# Side-chain changes in a minibinder designed against ribosomal protein L7Ae

The starting design was a helical minibinder of 73 residues, and the predictions could not seat it with confidence anywhere on its target, ribosomal protein L7Ae from Eubacteriales. All structures and binding effects described here were computed, and none was measured.

Target sequence: MSQNRSKSLGTLGLAMKSGNVASGEFLTEQAIRAGTAQLVIVAEDASDNTKKKFRNSCSYYQVPLAIQFDKDTLGNAIGKEFRASLAVLDQGFALAISKNLELEEI

Starting binder sequence: DEEIIEFLKREISRIWRRIAKSDNPQFISQALPVRQALTQAFRKFAASGDERYLAEALGHIAEANRLIGKYAQ

Each design was built from, and compared with, the best one so far, called the reference. The starting design was the first reference. All changes were made in the binder.

## Arg43 to Tyr

Changing Arg43 to Tyr, in the second helix, was predicted to be damaging. A flexible, positively charged side chain gave way to a neutral ring. Neither version had a reliable placement on the target, so no particular contact could be blamed.

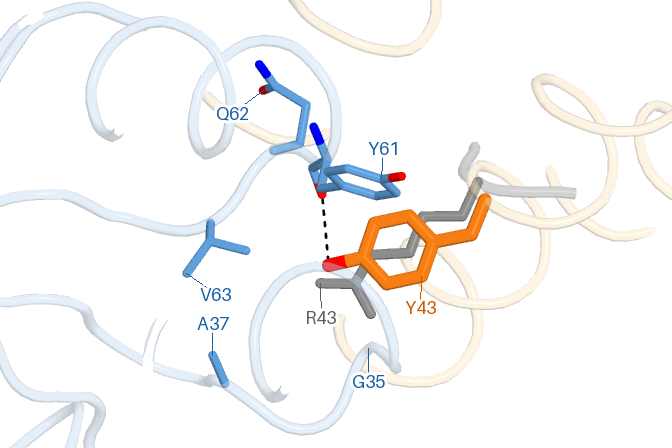
Binder Arg43 to Tyr near target Tyr61, Gln62 and Val63, with the old side chain in gray, the new one in orange and target residues in blue, as in all close-ups. Each close-up shows one of several predicted models, with close polar atoms joined by dashes; a bond that most other predictions lack is treated as absent in the text.

## Trp16 to Tyr

In the first helix, Trp16 to Tyr was predicted to be tolerated, leaving the design about level with the reference. Both side chains offer an aromatic face and a hydrogen-bond donor, which may explain the similarity. The binding position remained uncertain, and Trp16 was retained.

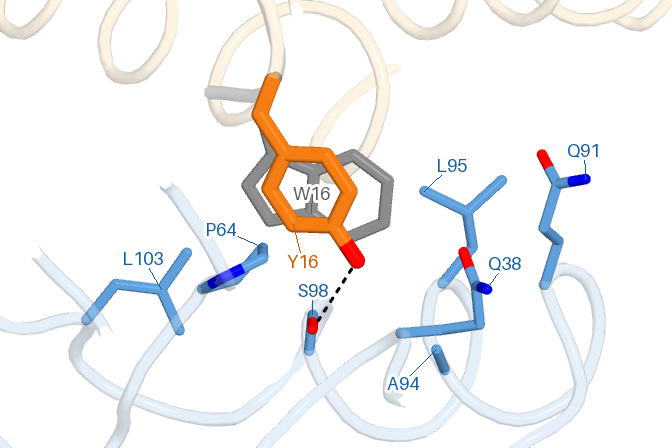
Binder Trp16 to Tyr, with target Pro64, Ala94, Leu95 and Ser98.

## Ile12 to His

The change of Ile12 to His, also in the first helix, was predicted to be damaging. It put a polar ring in place of a branched hydrocarbon, but there were no dependable contacts to show why that mattered.

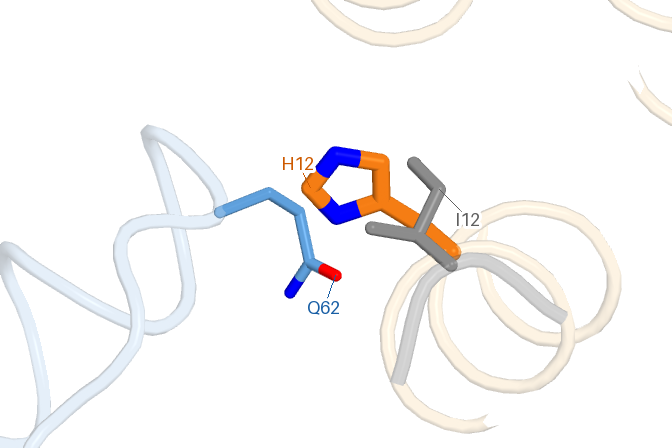
Binder Ile12 to His beside target Gln62.

## Arg35 to Phe and Gln36 to Phe

Made together, Arg35 to Phe and Gln36 to Phe were predicted to be damaging. Replacing these polar neighbours in the second helix added hydrophobic surface without settling the binder on the target. Their separate effects could not be distinguished.

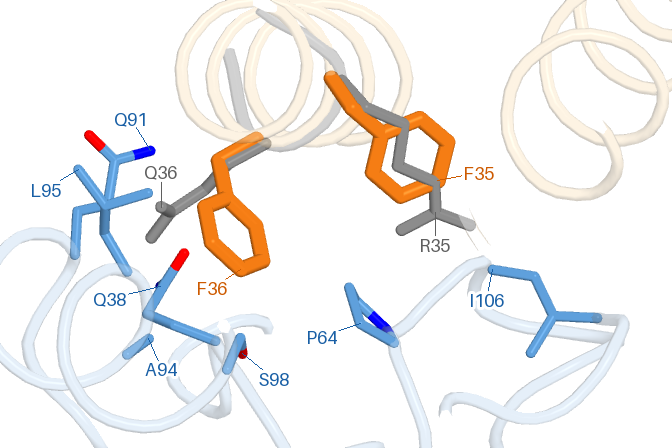
Binder Arg35 to Phe and Gln36 to Phe, with the old binder overlaid on the new pose, near target Pro64, Gln91 and Leu95.

## Trp16 to Gln

A design carrying Trp16 to Gln was predicted to be damaging. Glutamine can still donate a hydrogen bond but has no ring. Since tyrosine had been tolerated, aromatic bulk seemed to matter at this first-helix position, although no trustworthy pose supported the inference.

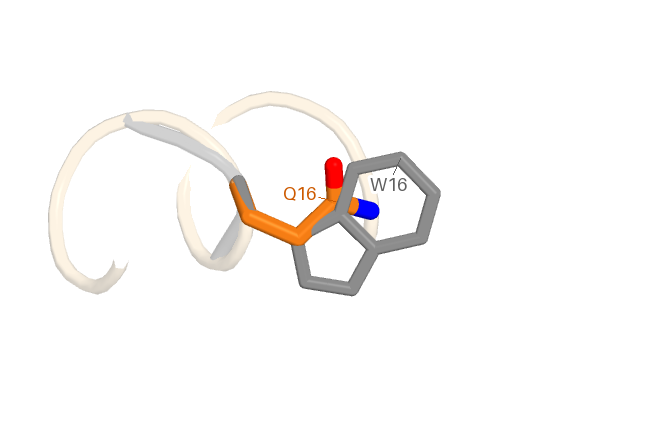
Binder Trp16 to Gln, with the old binder overlaid on the new pose and no target residue close enough to draw.

## Arg17 to Met

Arg17 to Met was predicted to be tolerated, with no clear gain or loss. This first-helix change removed a positive charge while keeping a long, flexible side chain. The binder still lacked a defined site, and Arg17 stayed in the reference.

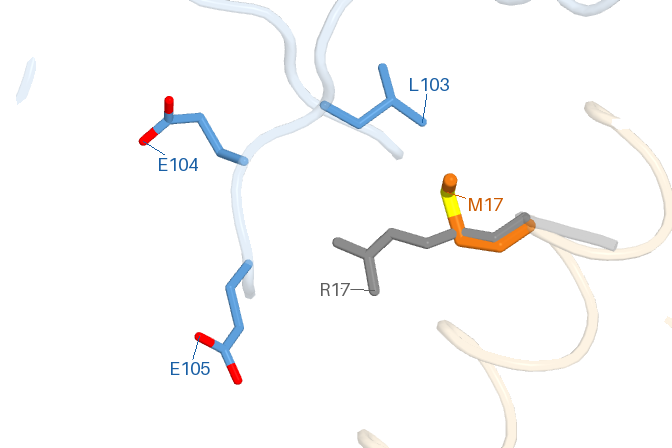
Binder Arg17 to Met, with target Leu103, Glu104 and Glu105.

## Ile12 to Tyr

Replacing Ile12 with Tyr was predicted to be damaging. Histidine had fared similarly, so a ring with a polar group may have suited this part of the first helix less well than a compact aliphatic side chain. The placement was too uncertain to confirm this.

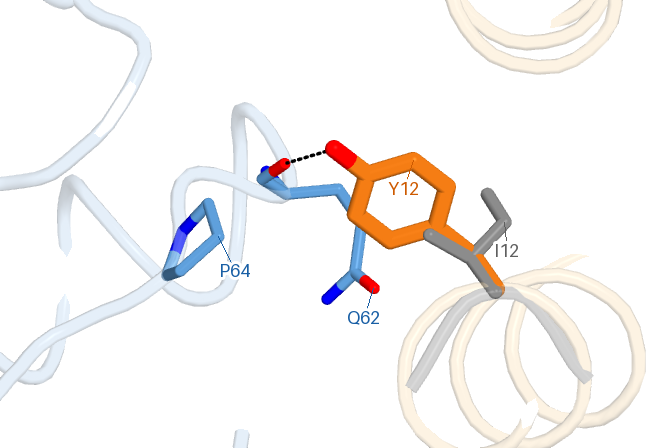
Binder Ile12 to Tyr near target Gln62 and Pro64.

## Leu32 to Val

In the second helix, Leu32 to Val was predicted to be damaging. Valine is shorter and less favourable in a helix, and either property could have contributed. Neither design offered reliable contacts to examine.

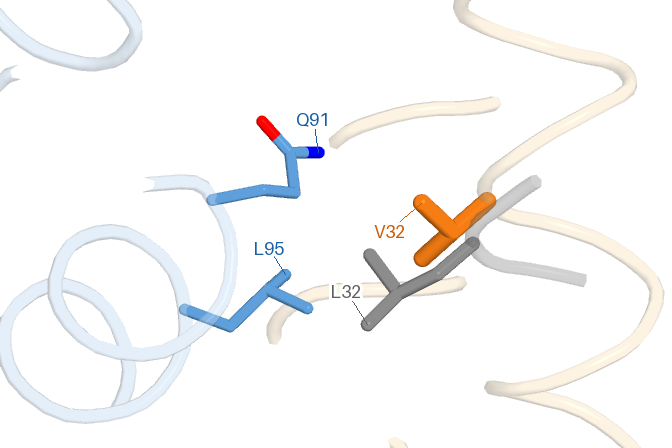
Binder Leu32 to Val, with target Gln91 and Leu95.

## Leu32 to Phe

Enlarging Leu32 to Phe was predicted to be damaging, again with no settled pose. A smaller and a larger hydrophobic residue had both done worse than leucine, which suggested that shape mattered here as well as hydrophobicity.

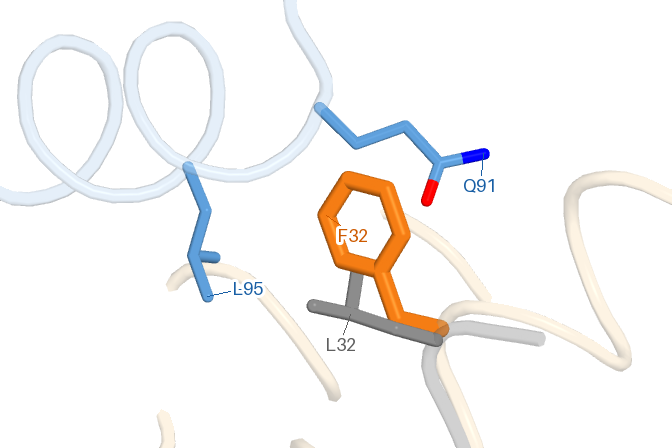
Binder Leu32 to Phe, with target Gln91 and Leu95.

## Ile19 to Glu

The substitution of Ile19 to Glu, in the first helix, was predicted to be damaging. A carboxylate is costly to bury where a hydrocarbon once sat. That was a plausible cause, but the binder's location was unresolved in both designs.

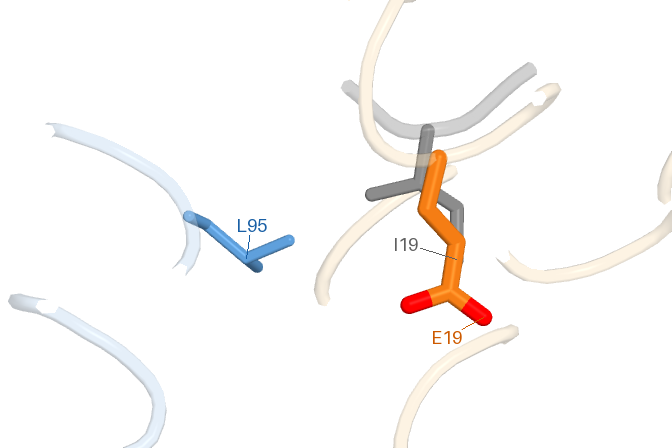
Binder Ile19 to Glu near target Leu95.

## Phe42 to Leu

Changing Phe42 to Leu was predicted to be damaging. This second-helix position stayed hydrophobic but lost its ring and some of its reach. No credible interface was available to explain the decline.

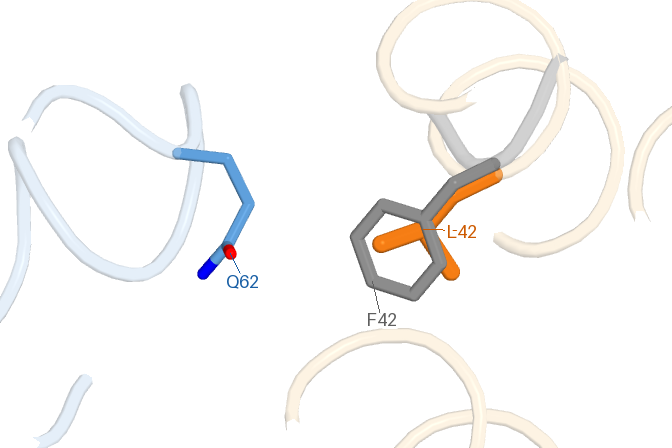
Binder Phe42 to Leu near target Gln62, with the old binder overlaid on the new pose.

## Asp23 to Glu

Asp23 to Glu, in the loop between the first two helices, was predicted to be tolerated. It lengthened the side chain while preserving the negative charge, and the binder remained without a firm placement. As the design was no better than the reference, Asp23 was kept.

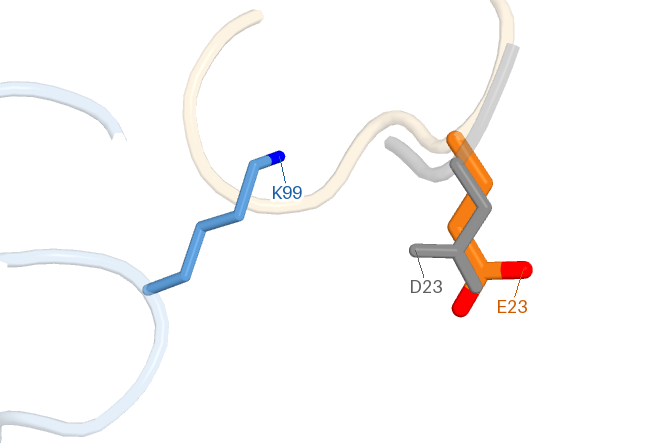
Binder Asp23 to Glu near target Lys99.

## Arg43 to Gln

The change of Arg43 to Gln was predicted to be damaging. Like tyrosine, glutamine can form hydrogen bonds but lacks arginine's charged guanidinium group. This hinted that the group was useful in the second helix, though the uncertain poses identified no partner for it.

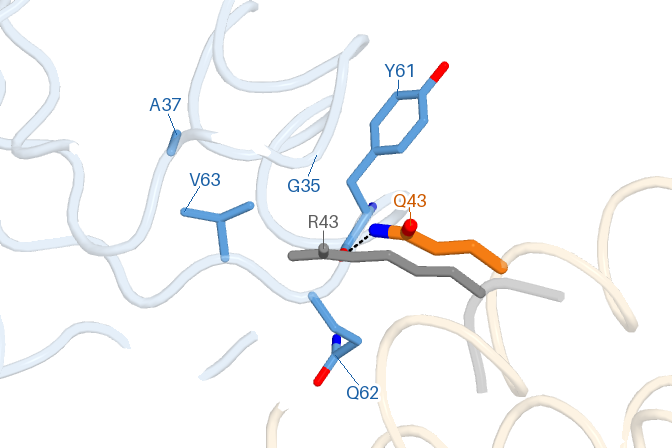
Binder Arg43 to Gln, with target Tyr61, Gln62 and Val63.

## Ile12 to Leu and Leu32 to Gln

Combining Ile12 to Leu in the first helix with Leu32 to Gln in the second was predicted to be damaging. One change rearranged a hydrocarbon and the other introduced a polar amide. Neither was tried alone and no dependable pose emerged, so the cause was left open.

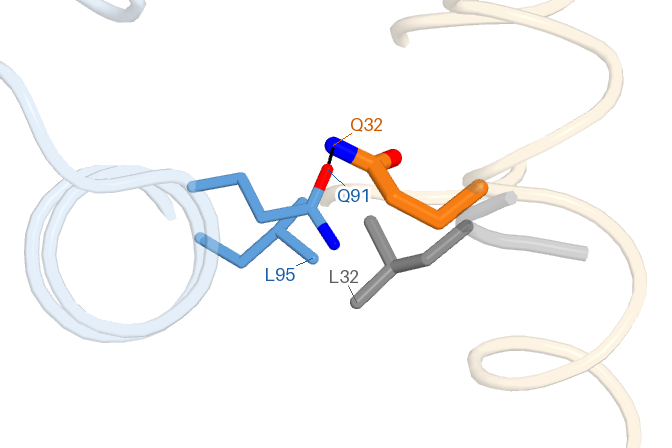
Binder Leu32 to Gln, with target Gln91 and Leu95.

## Phe42 to Tyr

Phe42 to Tyr was predicted to be strongly advantageous. Whereas the phenylalanine design had no secure placement, this one adopted a confident pose, with Tyr42 hydrogen-bonded to the backbone of target Tyr60 and packed against target Gln62.

Tyrosine differs from phenylalanine only by a hydroxyl group. The likely explanation was that the ring supplied reach and packing surface while the hydroxyl supplied a directional bond that helped fix the second helix in place. Leucine, which had done worse here, offered neither ring nor hydroxyl. This design became the reference.

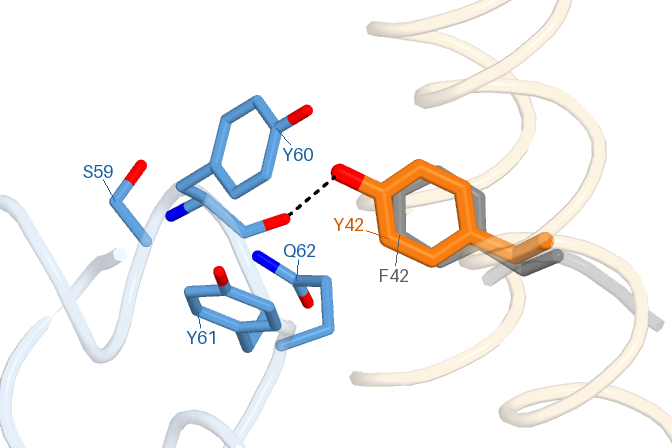
Binder Phe42 to Tyr, with target Ser59, Tyr60, Tyr61 and Gln62.

## Ile19 to Leu

With Tyr42 in place, Ile19 to Leu was predicted to be strongly advantageous. Both residues packed against target Leu95, so the contact at position 19 did not itself explain the gain. New contacts appeared nearby in the first helix: binder Trp16 hydrogen-bonded to target Ser98, binder Arg17 to the backbone of target Leu103, and binder Ala20 packed against Ser98.

Leucine branches farther from the backbone than isoleucine, and may have let the helix settle more closely on the target. A hydrophobic neighbour for Leu95 was also consistent with the earlier poor result for glutamate. The design with Tyr42 and Leu19 became the reference.

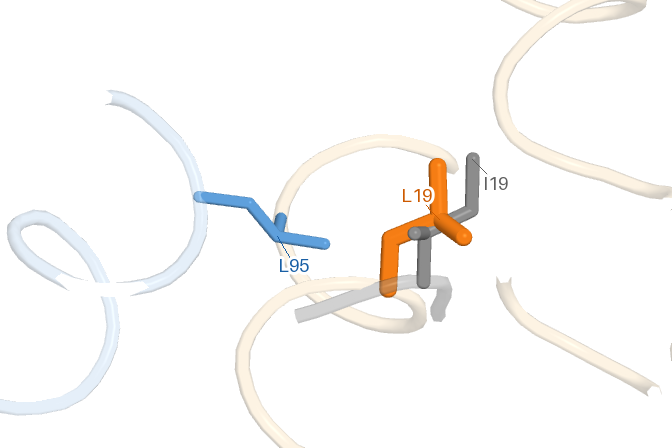
Binder Ile19 to Leu beside target Leu95.

## Arg43 to Ser

Shortening Arg43 to Ser was predicted to be severely damaging. In the reference, Arg43 hydrogen-bonded to the backbone of target Tyr61, whereas serine only grazed that residue and was probably too short to form the bond. Tyrosine and glutamine had also done worse, suggesting that arginine's combination of reach and charged donor groups suited the site. Arg43 was retained.

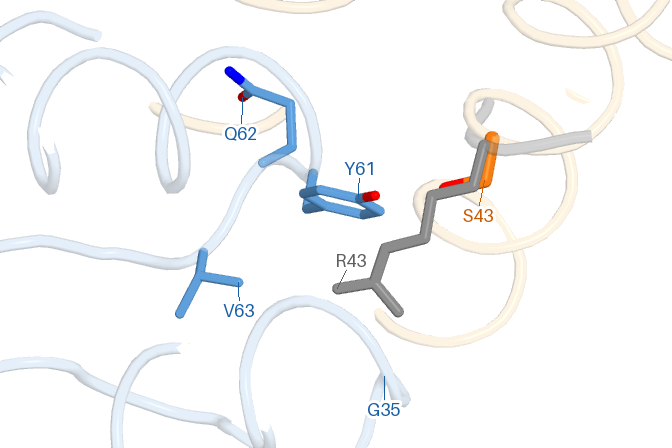
Binder Arg43 to Ser, with target Gly35, Tyr61, Gln62 and Val63.

## Ala20 to Ile and Ala46 to Arg

Together, Ala20 to Ile and Ala46 to Arg were predicted to be advantageous. In the first helix, Ala20 had packed only against target Ser98. Ile20 extended that packing to target Leu95 and Lys99, and its backbone hydrogen-bonded to Lys99. In the second helix, Ala46 had made only glancing contact with target Tyr60, whereas Arg46 packed against it and hydrogen-bonded to its backbone. Binder Arg43 also gained packing against target Tyr61.

In exchange, binder Trp16 lost its bond and packing with Ser98, and binder Arg17 lost its bond to Leu103. The larger side chains apparently more than compensated by covering additional surface, although neither change could be credited alone. Both were carried into the new reference.

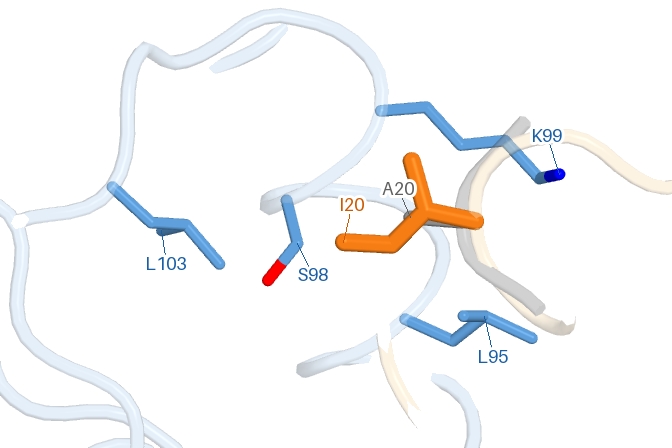
Binder Ala20 to Ile, with target Leu95, Ser98, Lys99 and Leu103.

## Arg35 to Val

Arg35 to Val, in the second helix, was predicted to be severely damaging. Arg35 had only brushed target Gln62 and Pro64, yet with valine the binder could no longer be placed confidently. Such light contacts did not account for the size of the loss. Arginine's charge or its better fit to a helix may have mattered, and the reference was left unchanged.

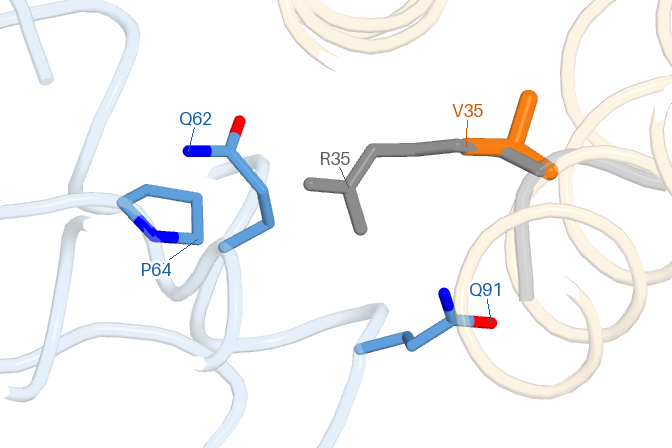
Binder Arg35 to Val near target Gln62, Pro64 and Gln91, with the variant overlaid on the earlier design's pose.

## The final design

The best design carried Ile19 to Leu, Ala20 to Ile, Phe42 to Tyr and Ala46 to Arg. It was predicted to be strongly advantageous relative to the start, and its modelled interface was confident.

Final binder sequence: DEEIIEFLKREISRIWRRLIKSDNPQFISQALPVRQALTQAYRKFRASGDERYLAEALGHIAEANRLIGKYAQ

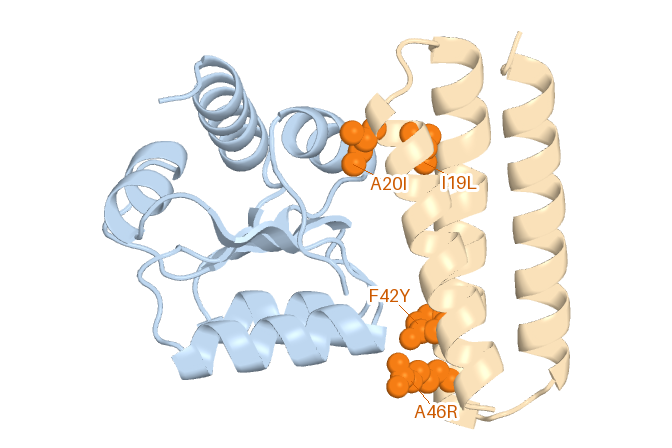
The final complex, with the target in pale blue, the binder in pale orange and the side chains that differ from the start as orange spheres.

## What the predictions favoured for this target

The modelled interface had two main parts. The first, target Ser59 to Gln62, favoured long side chains that could both pack and hydrogen-bond. Binder Tyr42 and Arg46 bonded to the backbone of Tyr60, and Arg43 to that of Tyr61. Binder Lys9 bonded to Ser59 and, with Ile12, packed against Gln62.

The second part, around target Leu95, favoured hydrophobic side chains of particular shapes. Binder Trp16 lay against target Pro64, Ala94 and Leu95, while binder Ile20, Ile28 and Leu32 also packed on Leu95. Binder Leu32 and Gln36 met target Gln91, and the backbones of binder Ile20 and Ser22 bonded to target Lys99.

Overall, the predictions favoured tyrosine at binder position 42, arginine at 35 and 43, leucine at 19, and Ile20 paired with Arg46. They weighed most heavily against serine at 43 and valine at 35. With less certainty, because the poses were unresolved, they also discouraged polar rings at 12, loss of the aromatic ring at 16 or 42, a negative charge at 19, and a smaller or larger replacement for Leu32.